# Fitting a Minibinder to a CtsR Family Transcriptional Regulator

A binder for this site on a CtsR family transcriptional regulator from Eubacteriales faces a surface of mixed chemistry. Isoleucines lie among serines, amides and acids, on two helices and the loop between them. Covering nonpolar groups releases water favorably, but any polar group buried with them needs a new hydrogen-bond partner.

Target sequence: MNISDVIESFIVDKMSGENDVELKRNELANTLGCVPSQINYVISTRFTTERGYVVESRRGGGGFIKISRVVVPEGDVMMHIINSIGTQIDAQSTAAILKNLVADGFTDKKTAKIIMSAVTDKALSLIPSASGRARVRASIFKNVLINLV

Starting binder, 64 residues: SLLEWFKRFARNNLQSIEDLDPDEANASLEQAVEIGSRMLPGYSVRSTGKKGGDEPFEVIIEPK

Backbone model:
């Protein structure tokens, strides 16, 4: 386990059962036997808004850092997933996303099957190129997902 | 977390490509990696494995 993993685990453990944790960089560095720049690196790379965190730095008082879990409304998570799809998607990735959405409760198995049936290669067979099918699939899928929000 | 969400997505994709020929499997995995890169901007997302080789395809996720 490298020092970055140790720092992350310690912070996550201190959050256990809480929405936030306050730390002093100097105290954390002393406790873990590392330098404050390593702590700054881990916080900036592993406790990001994309990962569901907000980090606040306070001047003075030994360099307080507050790390909070963001309670993200269901619609905001869905929009992030939608934006990650990009301009093309194949059938395998579409099915994999839908499986996750069912597991998370954003939709049910019946709805997922209906959506998937509309975007299979068979459903899109009038489009002769795989690239063309992937582009149309991405457009349809993103528009469908917007309505699940 | 989005990291855990992506890990589940990657497992599902890897399972779905096992029955594909190597070219199709590679193309699908590359696309999944691109999605991961957009979903997890604080991470480096890449794949390993050999087209037609003995080693299974893997998705590797590392902090930047």

All structures and binding outcomes here are computational estimates, and none has been measured. Mutations are always in the binder, and each mutant is built from and compared with the current lead, initially the starting design.

## W5F+L20D

W5F+L20D is predicted to weaken binding sharply. In the binder's first helix, W5 lies against target I81, I97 and N100, and hydrogen-bonds to N100 and D104, while loop residue L20 rests on target Q92. Phenylalanine lacks the indole NH, and aspartate puts charge in place of hydrocarbon. Either could matter, but the mutant cannot be placed reliably on the target.

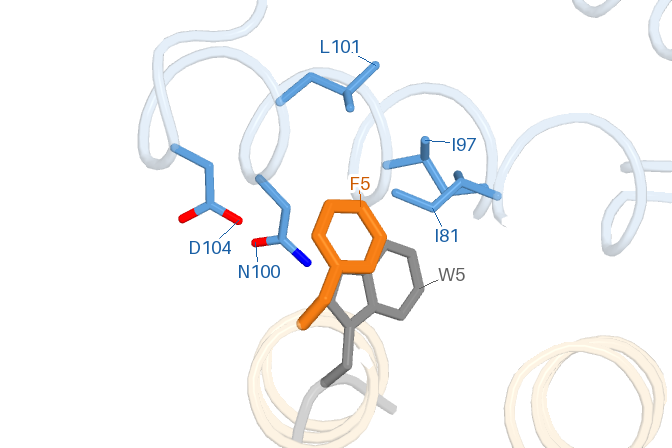
W5F near target I81, I97, N100 and D104, with the old side chain gray, the new one orange and target residues blue. Dashes in these pictures mark polar contacts in a single prediction; some don't hold up in repeat predictions, and the text doesn't count them.

## Q31N+F57Y

The calculation favors Q31N+F57Y, which becomes the current lead. In the second helix, N31 preserves glutamine's hydrogen bonds to the backbone of target Q88 and D90, trading packing on I89 and D90 for a bond to S93. The shorter amide may fit these partners better. Loop position 57 has no lasting target contact with either ring, though its contribution cannot be separated.

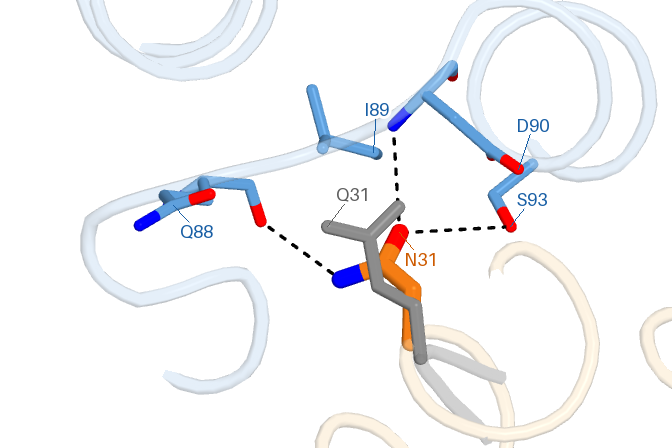
Q31N beside target Q88, I89, D90 and S93.

## L2I+S28R

With L2I+S28R, the modelled interaction gets weaker. Near the start of the first helix, isoleucine touches target H80 as leucine does. In the second helix, S28 hydrogen-bonds to target D90, whereas arginine, despite its complementary charge, lies against Q92. The binder shifts, and its S16 and I17 leave Q92. Arginine may be too long here, but both mutations are suspects.

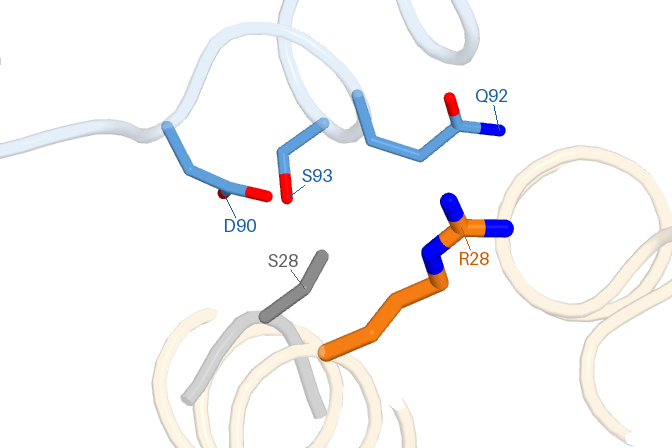
S28R with target D90, Q92 and S93.

## N13V

N13V is predicted to improve binding and joins the current lead. This first-helix position gives up a hydrogen bond to target S93, and valine only grazes Q92, S93 and A96. Binder N31 gains packing on target D90, while I17 loosens from Q92. The contacts do not readily explain the gain; perhaps valine is cheaper to shield from water than an amide.

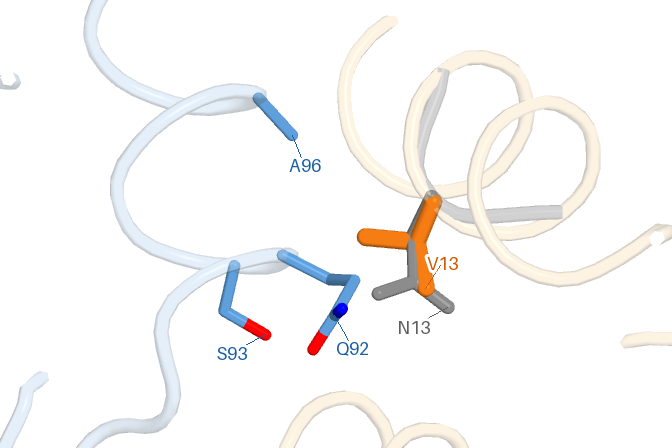
N13V near target Q92, S93 and A96, with the old binder overlaid on the new pose.

## F9L+I35D

F9L+I35D brings a large predicted loss. In the first helix, F9 covers target S93, A96 and I97, and leucine keeps only the latter two. In the second, I35 packs against target S84 and I89, while aspartate instead bonds to S93. Binder N31 bonds to target D90 but loses its backbone partners and S93. Reduced nonpolar coverage at either position could be responsible.

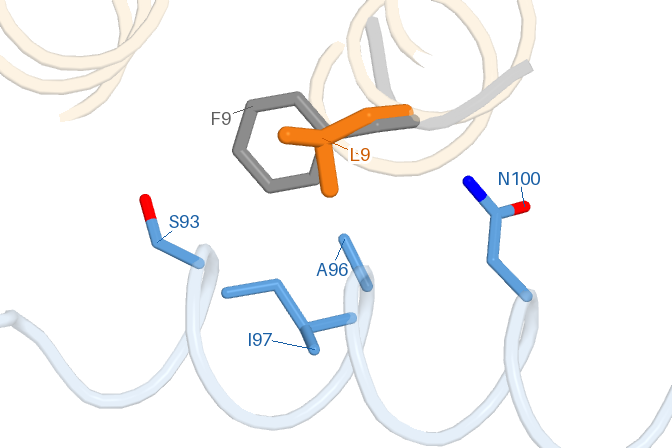
F9L near target S93, A96 and I97, with the old binder overlaid on the new pose.

## L2R

L2R is predicted to impair binding. Arginine retains leucine's contact with target H80 and adds a hydrogen bond to it, so the contacts alone offer no explanation. The cost of desolvating and ordering a long, charged side chain may exceed what the bond repays.

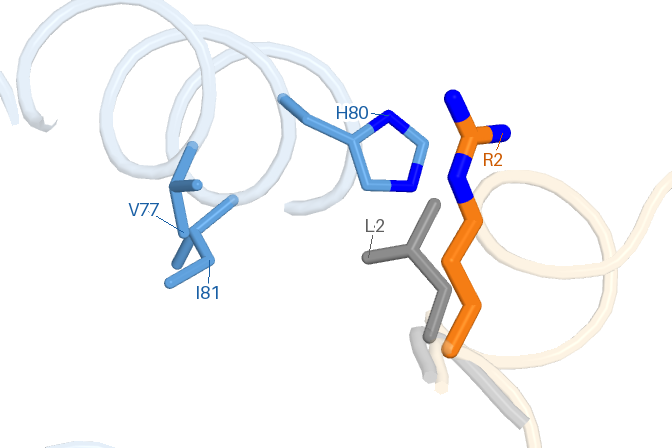
L2R beside target V77, H80 and I81.

## I17V

I17V leaves predicted binding essentially unchanged and is not adopted. In the current lead, this first-helix isoleucine only brushes target Q92, and valine has no persistent contact. The missing carbon apparently contributes little.

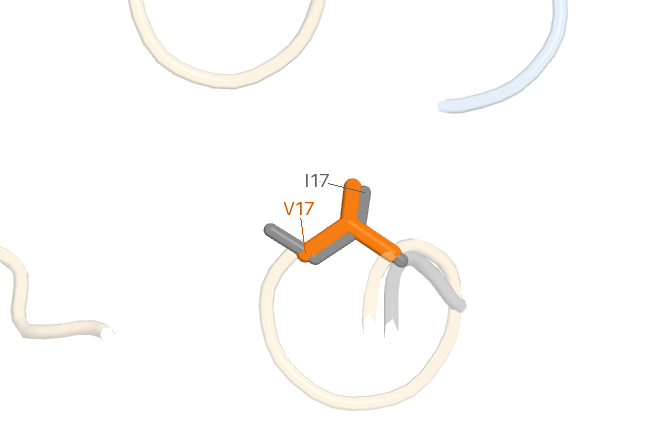
I17V, with the old binder overlaid on the new pose and no target residue near enough to draw.

## N12T

N12T is about neutral in the calculation, so the current lead keeps asparagine. From the first helix, N12 touches target A96 and K99 and hydrogen-bonds to N100; threonine retains only A96. The amide's bond may be worth little more than the bonds to water that it replaces.

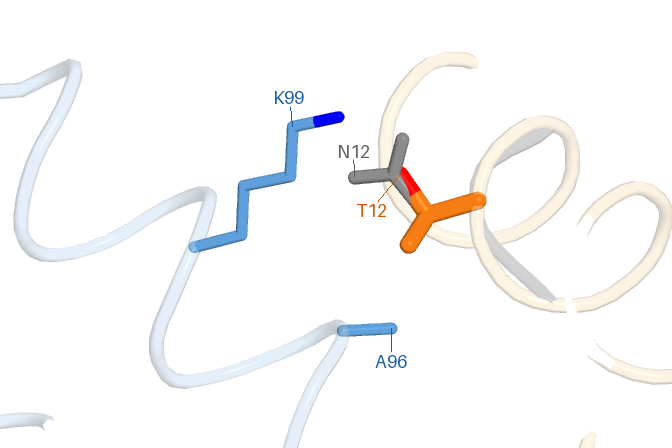
N12T near target A96 and K99, with the old binder overlaid on the new pose.

## F9W+S16A

For F9W+S16A, the modelled interaction gets much weaker. Tryptophan keeps phenylalanine's packing and adds a hydrogen bond to the backbone of target S93. Further along the first helix, alanine touches target Q92 just as serine does. However, binder N31 loses its bond to S93 and its packing on D90. The larger ring may disturb that arrangement, although S16A cannot be excluded.

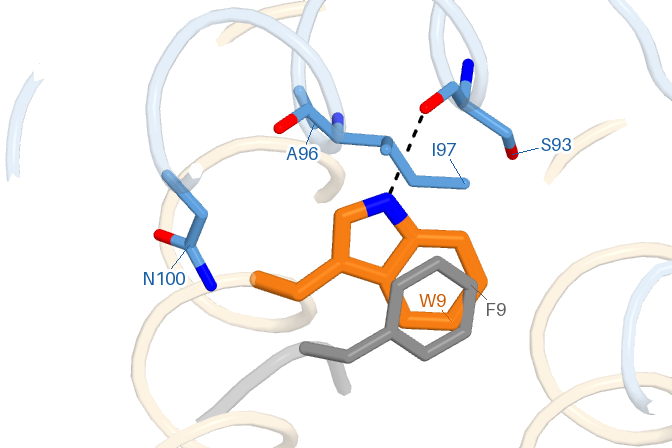
F9W against target S93, A96 and I97.

## M39F

M39F makes no appreciable difference to predicted binding and is not carried forward. In the second helix, M39 has a backbone-mediated hydrogen bond with target H80 and packs on S84. Phenylalanine keeps both and adds packing on H80 and I81. There seems to be room for a ring, but no net reward.

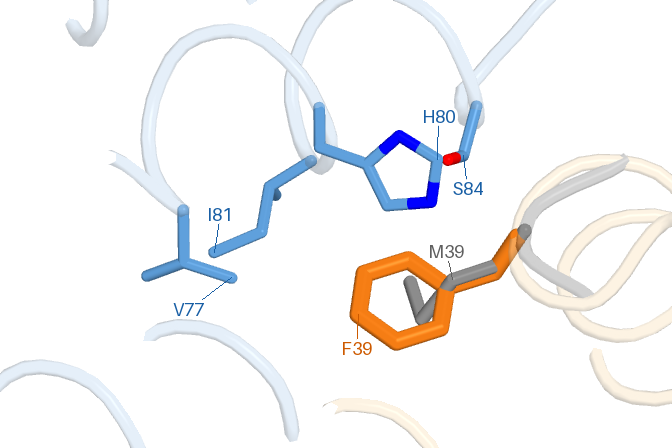
M39F with target H80, I81 and S84.

## V13G+L20R

V13G+L20R is disfavored by the calculation. Glycine remains marginally close to target Q92 and A96, and arginine replaces leucine against Q92. Three other contacts disappear: binder N12 with target N100, S16 with Q92, and I35 with I89. Glycine's flexibility could loosen the first helix, though the new charge may also contribute.

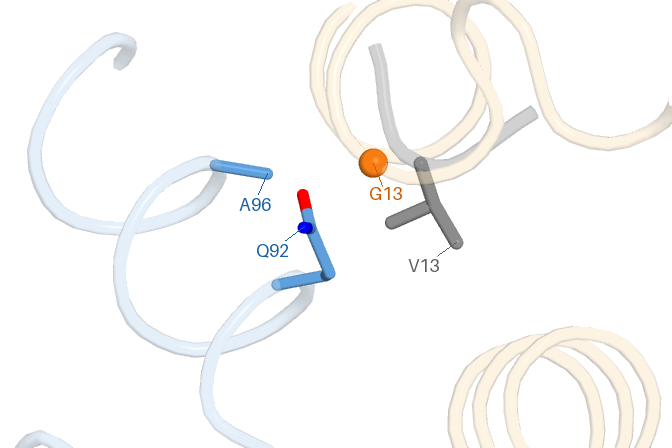
V13G near target Q92 and A96, with the old binder overlaid on the new pose.

## S28N+I35E

S28N+I35E is predicted to impair binding severely. The mutations replace the hydroxyl that bonds to target D90 and the hydrocarbon that covers target I89. A carboxylate would plausibly be costly beside that isoleucine, but with no dependable model of the complex, neither new contacts nor individual blame can be assigned.

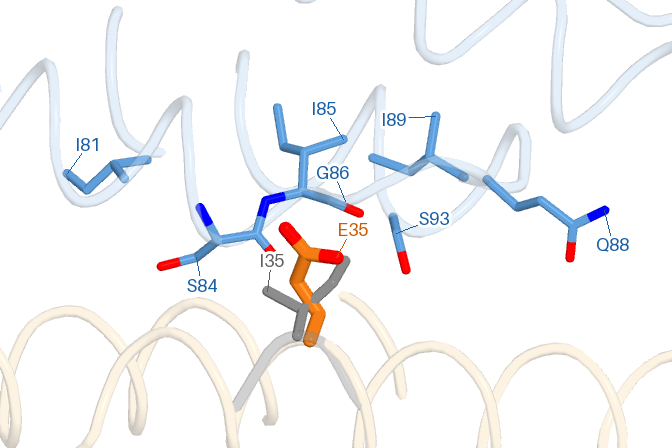
I35E near target S84, I85 and I89, with the mutant overlaid on the earlier design's pose.

## W5Y

W5Y gives a predicted loss. Tyrosine still touches target I81 and N100 and keeps the backbone-mediated bond with N100. It exchanges packing on target I97 for a bond to that residue's backbone, and the bond to D104 disappears. Tryptophan probably suits this spot because it combines a broad nonpolar face with a well-placed donor.

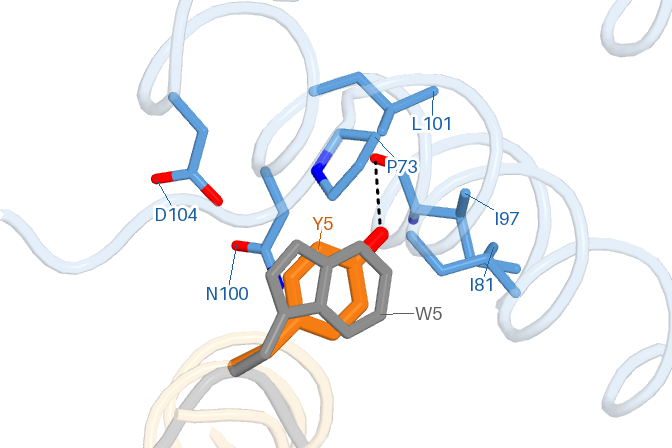
W5Y among target I81, I97, N100 and D104.

## L20N+M39T

The calculation strongly disfavors L20N+M39T. Asparagine scarcely reaches target Q92, and threonine replaces packing on target S84 with a hydrogen bond, keeping the link to H80. Binder N12 also loses its bond to target N100. Both mutations make a nonpolar side chain polar, and either could account for the result.

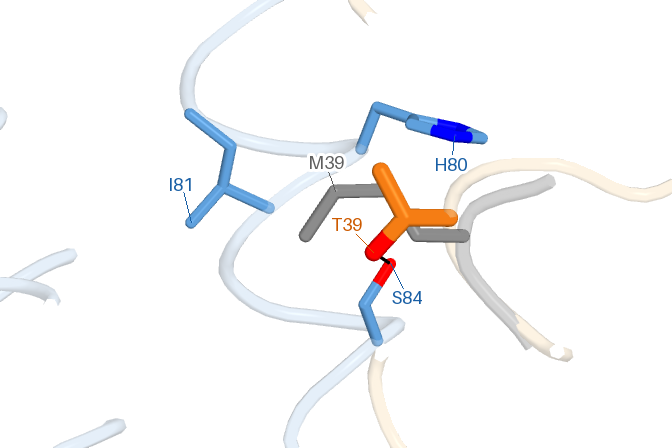
M39T beside target H80, I81 and S84.

## A32F

A32F is predicted to weaken binding greatly. At this second-helix position, alanine and phenylalanine alike make only glancing contact with target S93. Binder N12 and I17 gain target contacts, but neighboring N31 loses its bond to S93. The ring may crowd its surroundings, although the contacts hardly explain so large an effect.

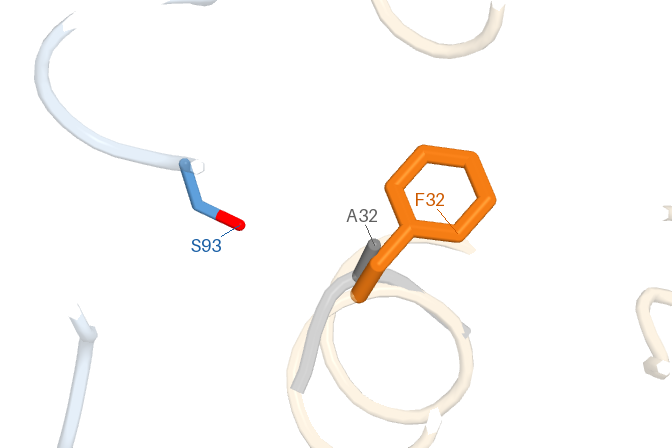
A32F near target S93.

## I35T+R38K

A large predicted loss follows I35T+R38K. Threonine loses target I89 and barely reaches S84. In the same helix, R38 hydrogen-bonds to the backbone of target S84 and I85, whereas lysine merely packs on S84. Binder N31 again trades its backbone and S93 partners for a bond to target D90. Lysine may be a poor substitute for arginine's multiple donors, but its effect is entangled with threonine's.

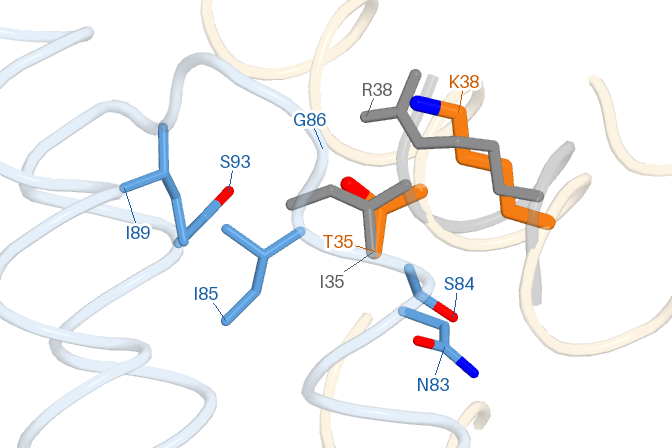
I35T+R38K with target S84, I85, I89 and S93.

## M39N

With M39N, the modelled interaction becomes far weaker. Asparagine touches target S84 but loses the bond with H80, and binder N31 lets go of the backbone of target Q88 and D90. New bonds from binder N12 and Q15 evidently do not compensate. Together with the tolerated phenylalanine and the threonine-containing mutant, this suggests that position 39 needs nonpolar bulk.

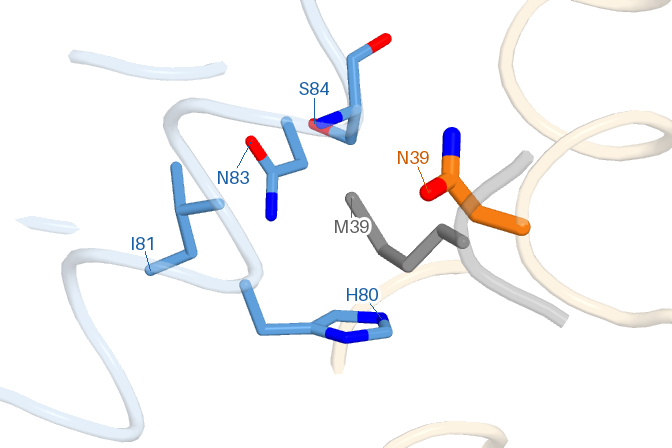
M39N near target H80, I81 and S84.

## I35V

I35V is strongly disfavored by the calculation. Removing one carbon ends the packing on target I89 and leaves only slight contact with S84. Valine is still hydrophobic, so reach appears to matter as well as polarity. This fits the large predicted losses of the double mutants with aspartate, glutamate or threonine here.

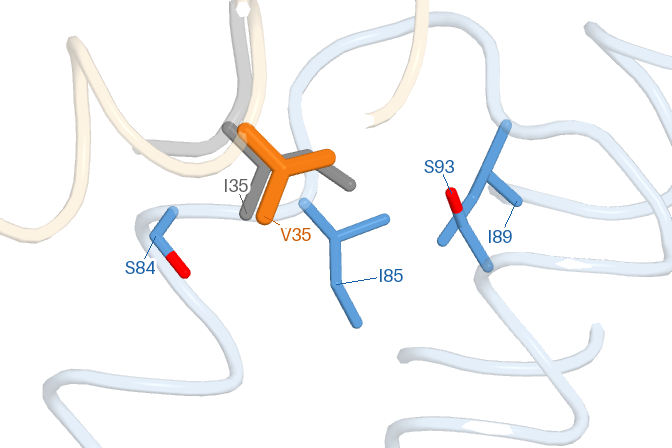
I35V with target S84, I85, I89 and S93.

## What the target asks of a binder

The best design overall is N13V+Q31N+F57Y, which is predicted to bind far more strongly than the starting design and has a confidently modelled interface.

Final sequence: SLLEWFKRFARNVLQSIEDLDPDEANASLENAVEIGSRMLPGYSVRSTGKKGGDEPYEVIIEPK

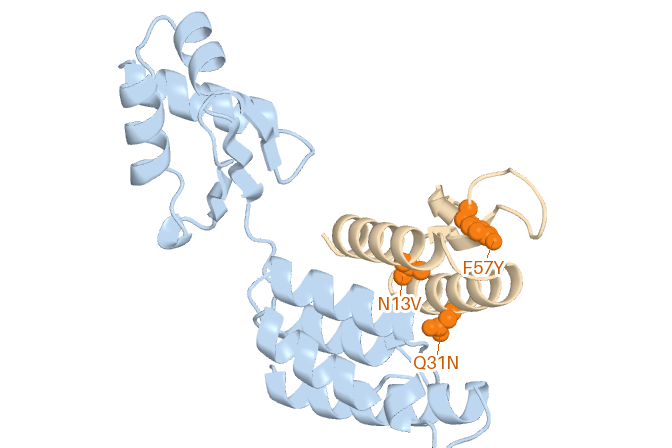
The final complex, with the target pale blue, the binder pale orange and side chains that differ from the start as orange spheres.

The predictions favor closely fitted nonpolar side chains on both binder helices: tryptophan at 5 for target I81, I97 and D104, isoleucine at 35 for target I89, and methionine or phenylalanine at 39 beside target H80 and S84. They also prefer leucine to arginine at 2, valine to asparagine at 13, and alanine to phenylalanine at 32.

Around this packing, the favored design places short polar groups at the target's loop, with binder S28 bonding to D90, and N31 to S93 and the backbone of Q88 and D90. Binder R38 engages the backbone of target S84 and I85, F9 covers target A96 and I97, and L20 rests on target Q92. These five positions are changed only in pairs of mutations, so their individual preferences are less certain. The salt bridge from binder R8 to target D104 is untested, while positions 12 and 17 tolerate modest trimming.

The calculations argue against shortening position 35, placing small polar groups at 35 or 39, and adding a ring at 32. Several disfavored mutants gain hydrogen bonds, so a new bond is poor grounds for giving up well-fitted packing.